Designing an antibody Fv against a bacterial HxlR-family transcriptional regulator

The target is a bacterial transcriptional regulator of the HxlR family: MNHEKIYNCPIEASISLIGGKYKVFILFHLTNQTLRFNELQKFIPKATPKMLTQQLRELERDGLITRTVYPVVPPKTEYSLTESGESLLPVLNVLYNWGENYIANGFNGLSVTPS

The starting Fv, with heavy (H:) and light (L:) chains each numbered sequentially: VH: EVQLVESGGGLVQPGGSLRLSCAASGFTFSSSSMNWVRQAPGKGLEWVGEIRPEFLSYTTHYAESVKGRFTISRDDSKNSLYLQMNSLKTEDTAVYYCARLPFPFDSGGNDGKKKYPWGQGTTVTVSS VL: DIVMTQTPLSLSVTPGQPASISCKSSQSVERKYGGKFLNWVLQKPGQSPQRLIYEISNRDSGVPDRFSGSGSGTDFTLKISRVEAEDVGVYYCMQSLKGVTFGQGTKLEIK

The two are predicted to dock like this:
């Protein structure tokens, strides 16, 4: 099911695609690798299984990740980046670097705390 | 000044253990993928393993030759990288370097803001 | 694992002459949408390694312009347009896309 949204500008659309408490972390962990649900849960332990499932569904719906189900017992489900998801990584890298510099300069009292 | 300083090398018997340390300064350690690289006498560089930054859950990866015997860890509050070496073999004899190396989210771009230093190395000798 | 294969493993060059080192990877070390994970590292005699070239073709700070990197996909070349005595050492190609892998090294000596 596609959500049809109208945005005022392309940056609003971009922000909506990565918005969500865990979506960026999911995308980072899928860089160059395919992960199962339980592996993602281990890497993002603060996400409840319900919330992780929801954010994975949204990323899949938006075409940023793919879910592969293998017909074995028990079923094996894996996640990986799509081409669109791969193309987003340089953008996220720019945001990460900007944030790192911003925090290093001490402006606005922002900090990154260990999880 | 950007710097990596290894310590903890020495002479150890086969089957023994040794812990290496690496102190970092002058760059953002907590966002860096930190690596151990070794060089046996007269040989080339061999990657030992990496530990990713916290936002990638400190995931570690190891060369096959050291899997199960070596453990990489870090303490971001001390800007320190560690290598625990167990079940040492004579072929583990090498100079061990710590290094900040590129990784899939950071291809090493040098826009004048990032440094990718290597330490001076610490020598580990495994012999009876 | 991505295997990095350097040729030649040894070079003996008359000062002022060019040098060329080939590096081949078993898989692409480029990401389709950016990201080039091929580096060249130089280890001079008695020193720790130091980065020379990053992202295939960009010289690190302080590296003379007689050094140039080129290539794409799986096939890469480091060139020195005019070798000088200070260029002596071992040159390694290095990929950082899947773990880290070094080539075997190319020892550059002066004739």

Every structure here is modelled, and every verdict on binding is a prediction drawn from the modelled interface rather than a measurement.

Q: What happens with E to L at position H:54, in CDR-H2, and D to V at position H:106, in CDR-H3?

A: The variant is a better predicted binder than the start and becomes the incumbent. The contacts hardly change: H:L54 rests on target P114 as the glutamate did, and H:V106 grazes target N93 as the aspartate did. Shedding two acidic groups, which are costly to take out of water, may help, but neither mutation is tested alone.

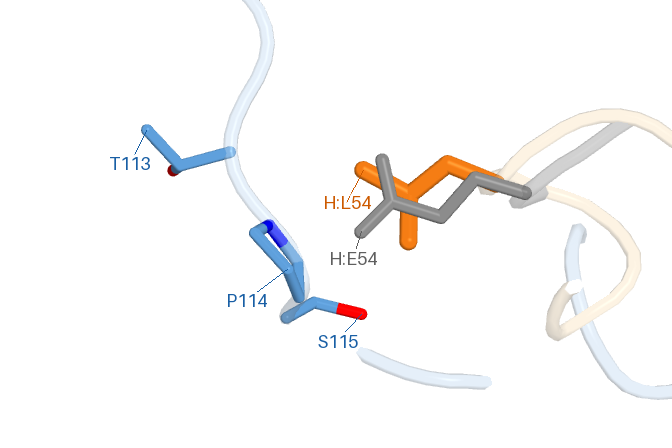
E to L at position H:54 near target T113, P114 and S115, with the old side chain gray, the new one orange and the target's residues blue. Dashes in these pictures mark polar contacts in a single prediction; the text follows the consensus of the predictions, so the two can differ.

Q: How about S to Y at position H:57, in CDR-H2, with Y to R at position L:33, in CDR-L1?

A: This pair is predicted to weaken binding greatly. In the incumbent, H:S57 hydrogen-bonds to target H29 and the F43 backbone, while L:Y33 hydrogen-bonds to target E83 and lies along E86, S87 and P90. The variant cannot be placed reliably, so crowding at H:57 and the loss of a flat ring at L:33 are only possible causes.

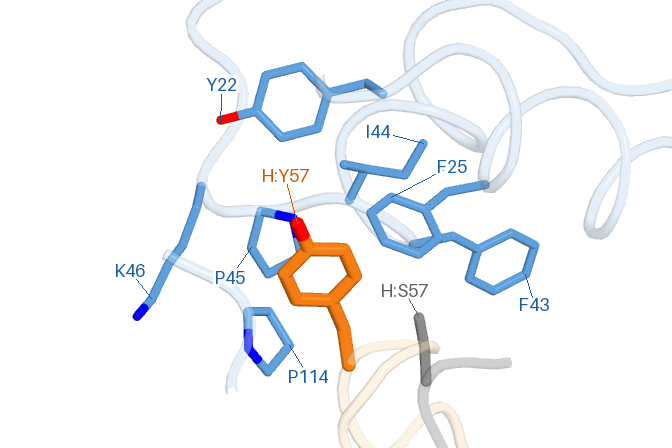
S to Y at position H:57, with target F25, F43, I44 and P45 among the residues drawn.

Q: What follows from V to N at position H:106 and K to R at position H:114, both in CDR-H3?

A: Predicted binding is essentially unchanged, and the incumbent stays. H:N106 sits more closely against target N93, but H:R114 loses the lysine's hydrogen bond to target N97. Elsewhere, the H:F105 backbone gains a hydrogen bond to target N93 and L:R31 a salt bridge to target E86. Gains and losses may cancel.

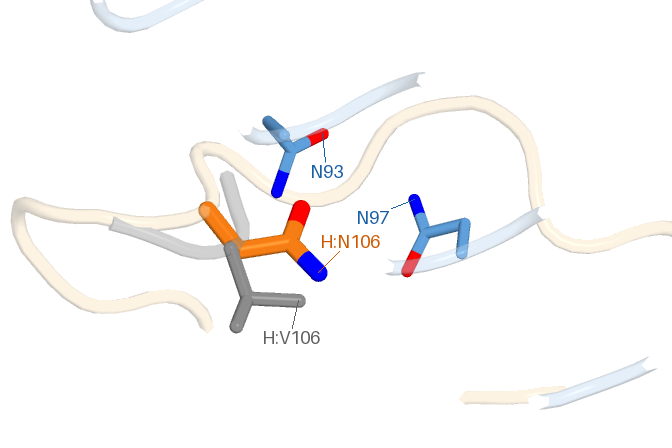
V to N at position H:106, beside target N93 and N97.

Q: What does K to Q at position H:114 do on its own?

A: It is predicted to strengthen binding and is carried forward. The glutamine gives up the bond to target N97 and makes no lasting contact, so the benefit appears indirect. H:R100 and H:S107 gain hydrogen bonds to target Y96 and N93 respectively, and H:T28 meets target V112, although H:S31 loses its bond to target E100. Removing the positive charge, which arginine retained, may let the loop settle differently.

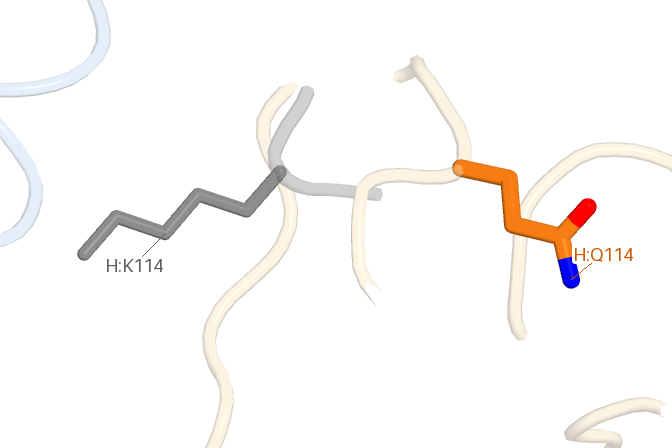
K to Q at position H:114, with the old binder laid onto the new pose and no target residue near enough to draw.

Q: Where do L to E at position H:54 and V to N at position H:106 lead?

A: The result is a poorer predicted binder. H:E54 comes away from target P114. H:V106, which in the incumbent now leans on target Y96, gives way to an asparagine bonded to target N97, and the hydrogen bonds from H:R100 and H:S107 disappear. Since H:N106 was tolerated in another pairing, the glutamate may carry part of the cost.

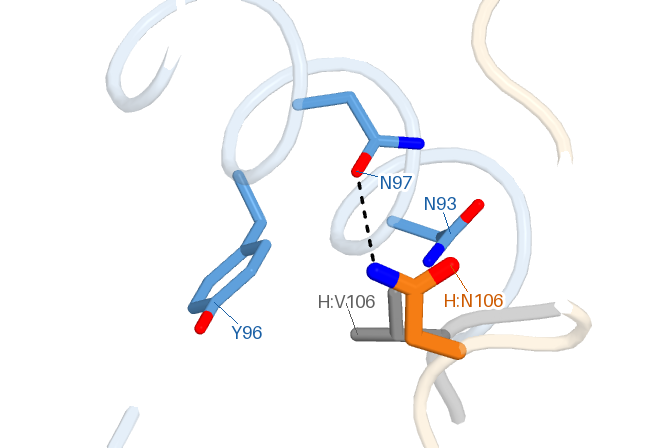
V to N at position H:106, among target N93, Y96 and N97.

Q: What about T to I at position H:59, in CDR-H2, and P to I at position H:104, in CDR-H3?

A: Together they are predicted to boost binding, and both join the incumbent. H:I59 keeps the threonine's contact with target F43. Where the proline only skimmed target T31 and N32, H:I104 presses against F28 and T31. Its neighbour H:F105 gains target T31, L92 and N93, though H:S57 loses its bond to target H29. A plausible reading is that branched, nonpolar side chains suit the two helical phenylalanines.

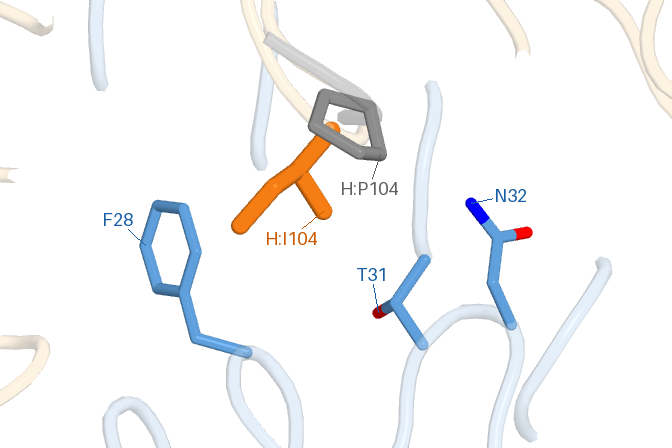
P to I at position H:104, with target F28, T31 and N32.

Q: How does CDR-H3 take R to K at position H:100 and V to W at position H:106?

A: The variant is a far poorer predicted binder. H:R100 hydrogen-bonds to target Y96 and forms a salt bridge with E100; lysine, with the same charge but less reach, keeps neither. H:W106 bonds to target N93 and N97 and still touches Y96, but lacks the valine's contact with F28. H:F103, H:I104 and H:F105 each lose packing too, suggesting a disturbed loop.

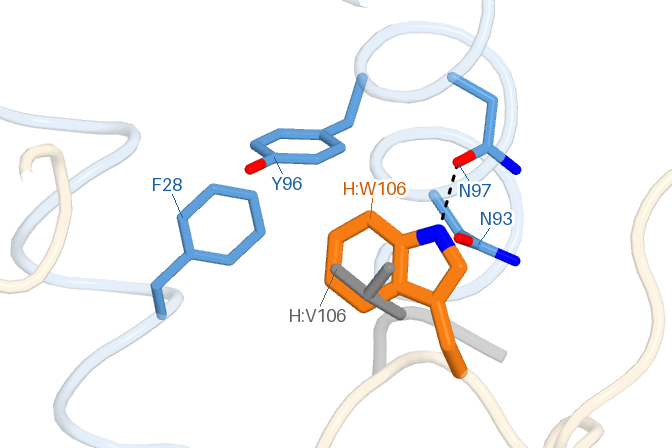
V to W at position H:106, with target F28, N93, Y96 and N97.

Q: What comes of S to T at position H:32, in CDR-H1, and R to Y at position L:31, in CDR-L1?

A: They are predicted to diminish binding sharply. H:32 stays at the fringe, near target Y96. L:R31 hydrogen-bonds to target N32, pairs with the acidic E86 and lies against L89; the tyrosine instead bonds to the E86 backbone and touches E86 and P90. The missing salt bridge may matter, as may the CDR-H3 contacts lost at target F28 and Y96.

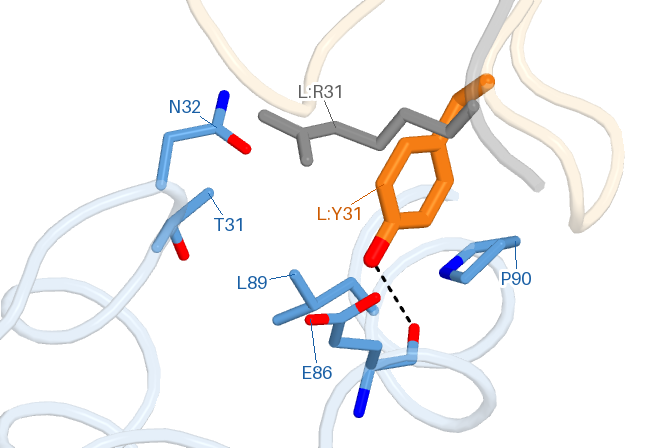
R to Y at position L:31, with target T31, N32, E86, L89 and P90.

Q: On the present incumbent, what is the effect of L to E at position H:54 and V to N at position H:106?

A: Here they make a much poorer predicted binder. H:E54 still touches target P114, but H:N106 trades the valine's packing against target F28 and Y96 for a hydrogen bond to N97. H:R100 loses its bond to target Y96, and H:F103 and H:I104 slip off Y96 and F28 respectively. The larger penalty may reflect a loop that now has more packing to lose.

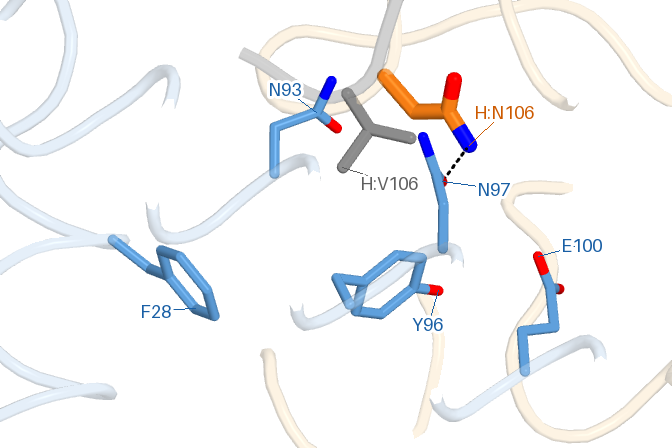
V to N at position H:106, shown with target F28, N93, Y96, N97 and E100.

Q: And I to V at position H:104, with F to W at position H:105?

A: These mutations are predicted to weaken binding severely. In the incumbent, both residues cover target F28 and T31, and H:F105 also reaches the helical L89, L92 and N93. No dependable arrangement emerges for the variant. Both replacements are hydrophobic, so size and shape probably count in this part of CDR-H3.

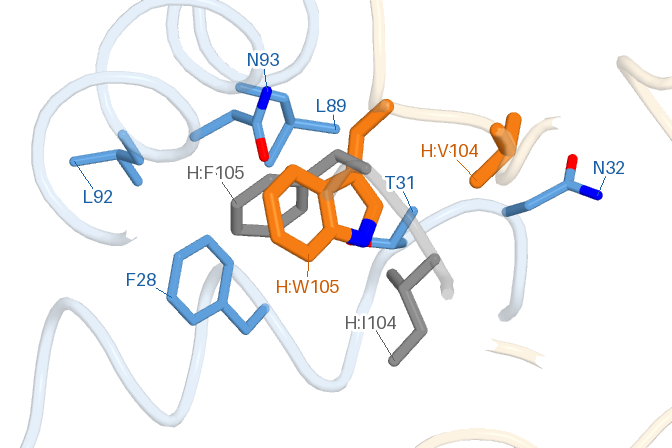
F to W at position H:105 and I to V at position H:104, with target F28, T31, N32, L89, L92 and N93.

Q: What do S to Y at position H:31, in CDR-H1, and S to K at position H:107, in CDR-H3, bring?

A: A far poorer predicted binder results. H:Y31 preserves the serine's backbone hydrogen bond to target Y96 and its contact with V112. H:K107 exchanges its hydrogen bonds to target N93 for a salt bridge with E100, while H:R100 loses its bond to target Y96 and H:F105 leaves target T31 and L89. The long lysine may draw the loop out of position.

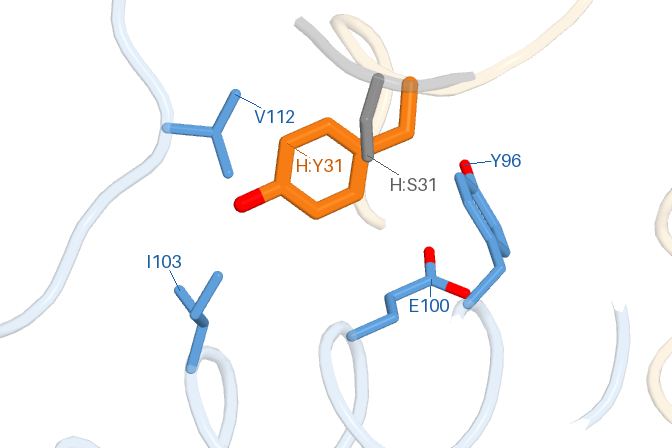
S to Y at position H:31, near target Y96, E100, I103 and V112.

Q: How does the design fare with L to E at position H:54 and V to D at position H:106?

A: Restoring these starting residues is predicted to diminish binding greatly. H:E54 leaves target P114 and only brushes K46. H:D106 keeps target Y96 but loses F28, and its negative charge lies close to E100. Repulsion is a likely contributor, and H:R100 again loses its bond to target Y96.

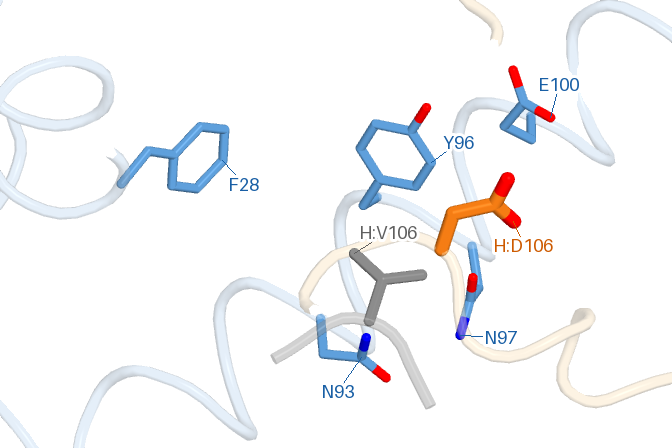
V to D at position H:106, with target F28, N93, Y96, N97 and E100.

Q: What happens with F to H at position H:105 and G to K at position L:34, in CDR-L1?

A: The variant is a much poorer predicted binder, and its placement on the target is uncertain. Histidine is smaller and more polar than the phenylalanine that spans target F28, L89 and L92. Lysine adds bulk and charge where L:G34 just grazes target P90. Either could be responsible.

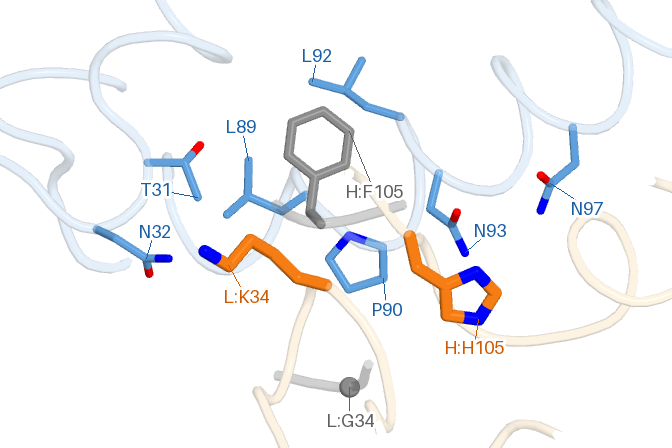
F to H at position H:105 and G to K at position L:34, laid onto the earlier design's pose near target T31, L89, P90, L92 and N93.

Q: What about I to T at position H:59 and I to F at position H:104?

A: The pair is predicted to weaken binding. H:T59 still meets target F43, and H:S57 regains its bond to target H29. However, H:F104 touches target T31 without F28, and its CDR-H3 neighbours lose contacts with target Y96 and T31. A rigid ring may fit here less well than isoleucine.

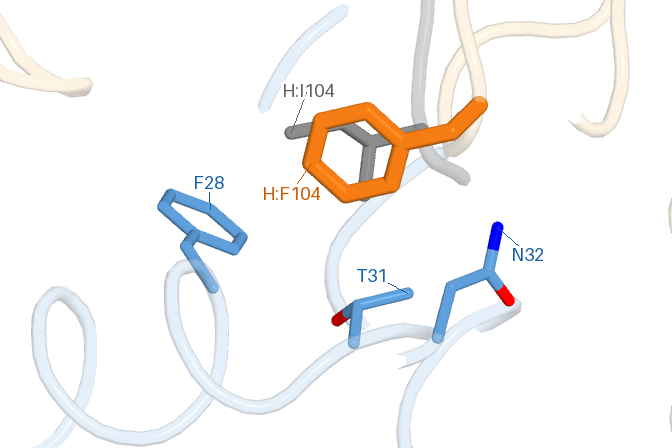
I to F at position H:104, beside target F28, T31 and N32.

Q: Where do F to N at position H:105 and Y to N at position L:33 take the design?

A: They are predicted to diminish binding steeply. Small amides replace the ring that lies between target F28 and L92 and the ring that covers target E83, E86 and S87. The model offers no trustworthy pose, so lost aromatic packing is an inference from the incumbent's contacts.

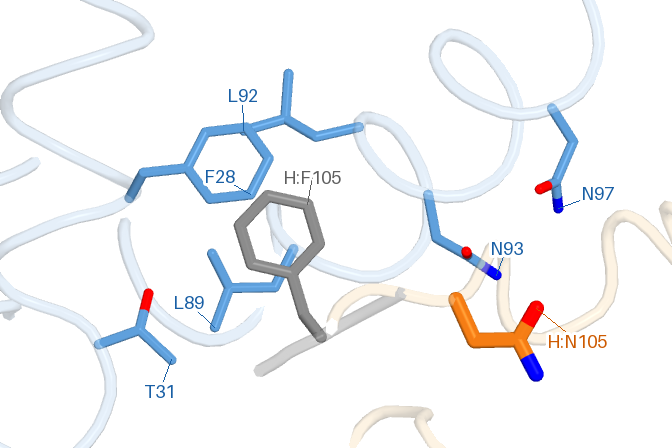
F to N at position H:105, laid onto the earlier design's pose among target F28, T31, L89, L92, N93 and N97.

Q: What follows from L to N at position H:54 and S to T at position H:107?

A: This variant is a better predicted binder, and both mutations are kept. H:N54 rests on target P114 as leucine did, and H:T107 retains the serine's backbone and side-chain hydrogen bonds to target N93. These unchanged contacts do not explain the gain. Threonine's branch may steady the loop, and H:54 apparently need not be hydrophobic.

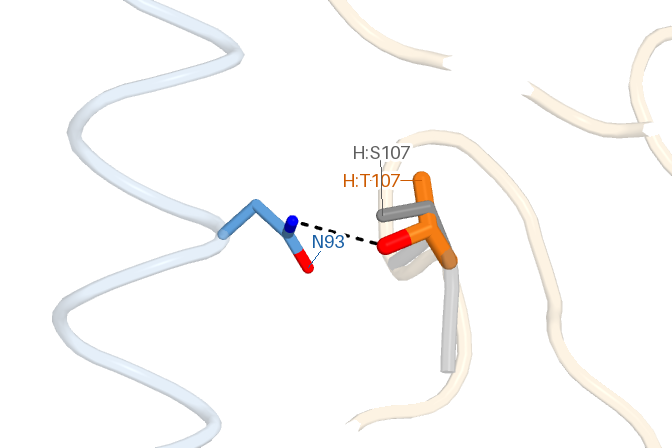
S to T at position H:107, with target N93.

That variant is the best overall and a far better predicted binder than the start. It carries H:N54, H:I59, H:I104, H:V106, H:T107 and H:Q114, with the light chain unchanged.

Its sequence: VH: EVQLVESGGGLVQPGGSLRLSCAASGFTFSSSSMNWVRQAPGKGLEWVGEIRPNFLSYITHYAESVKGRFTISRDDSKNSLYLQMNSLKTEDTAVYYCARLPFIFVTGGNDGKQKYPWGQGTTVTVSS VL: DIVMTQTPLSLSVTPGQPASISCKSSQSVERKYGGKFLNWVLQKPGQSPQRLIYEISNRDSGVPDRFSGSGSGTDFTLKISRVEAEDVGVYYCMQSLKGVTFGQGTKLEIK

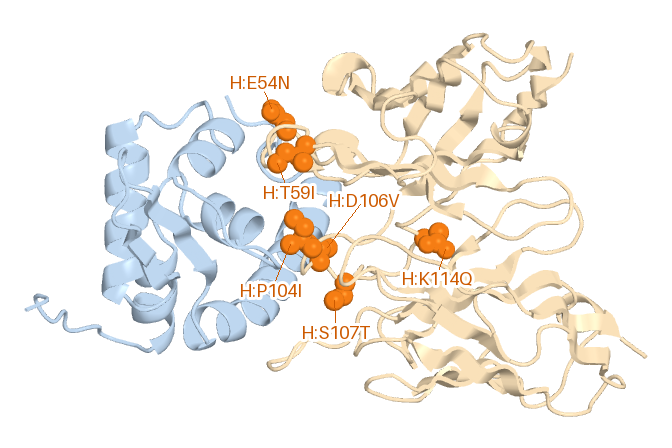
The whole final complex, with the target pale blue, the binder pale orange and the side chains that differ from the start as orange spheres.

For this target, the predictions favor a closely fitted, nonpolar CDR-H3 over target F28, L89, L92 and Y96: phenylalanines at H:103 and H:105, isoleucine at H:104 and valine at H:106. Polar anchors flank it, with arginine at H:100 for target Y96 and E100, and a small hydroxyl side chain at H:107 for target N93. Neutral glutamine is preferred to lysine at H:114.

In CDR-H2, the favored design lays H:F55 and H:L56 on target F28, sets a small H:S57 and a branched H:I59 against target F43, and keeps H:54 uncharged. In CDR-L1, it offers L:R31, L:K32 and L:Y33 to the acidic target E83 and E86.

Because nearly all mutations come in pairs, individual preferences remain tentative. The predictions lean against acids at H:54 and H:106, large side chains at H:57, H:106 and H:107, and replacing H:R100, H:F105, L:R31 or L:Y33. They also disfavor a new hydrogen bond or salt bridge that comes at the expense of the loop's hold on target F28 and Y96.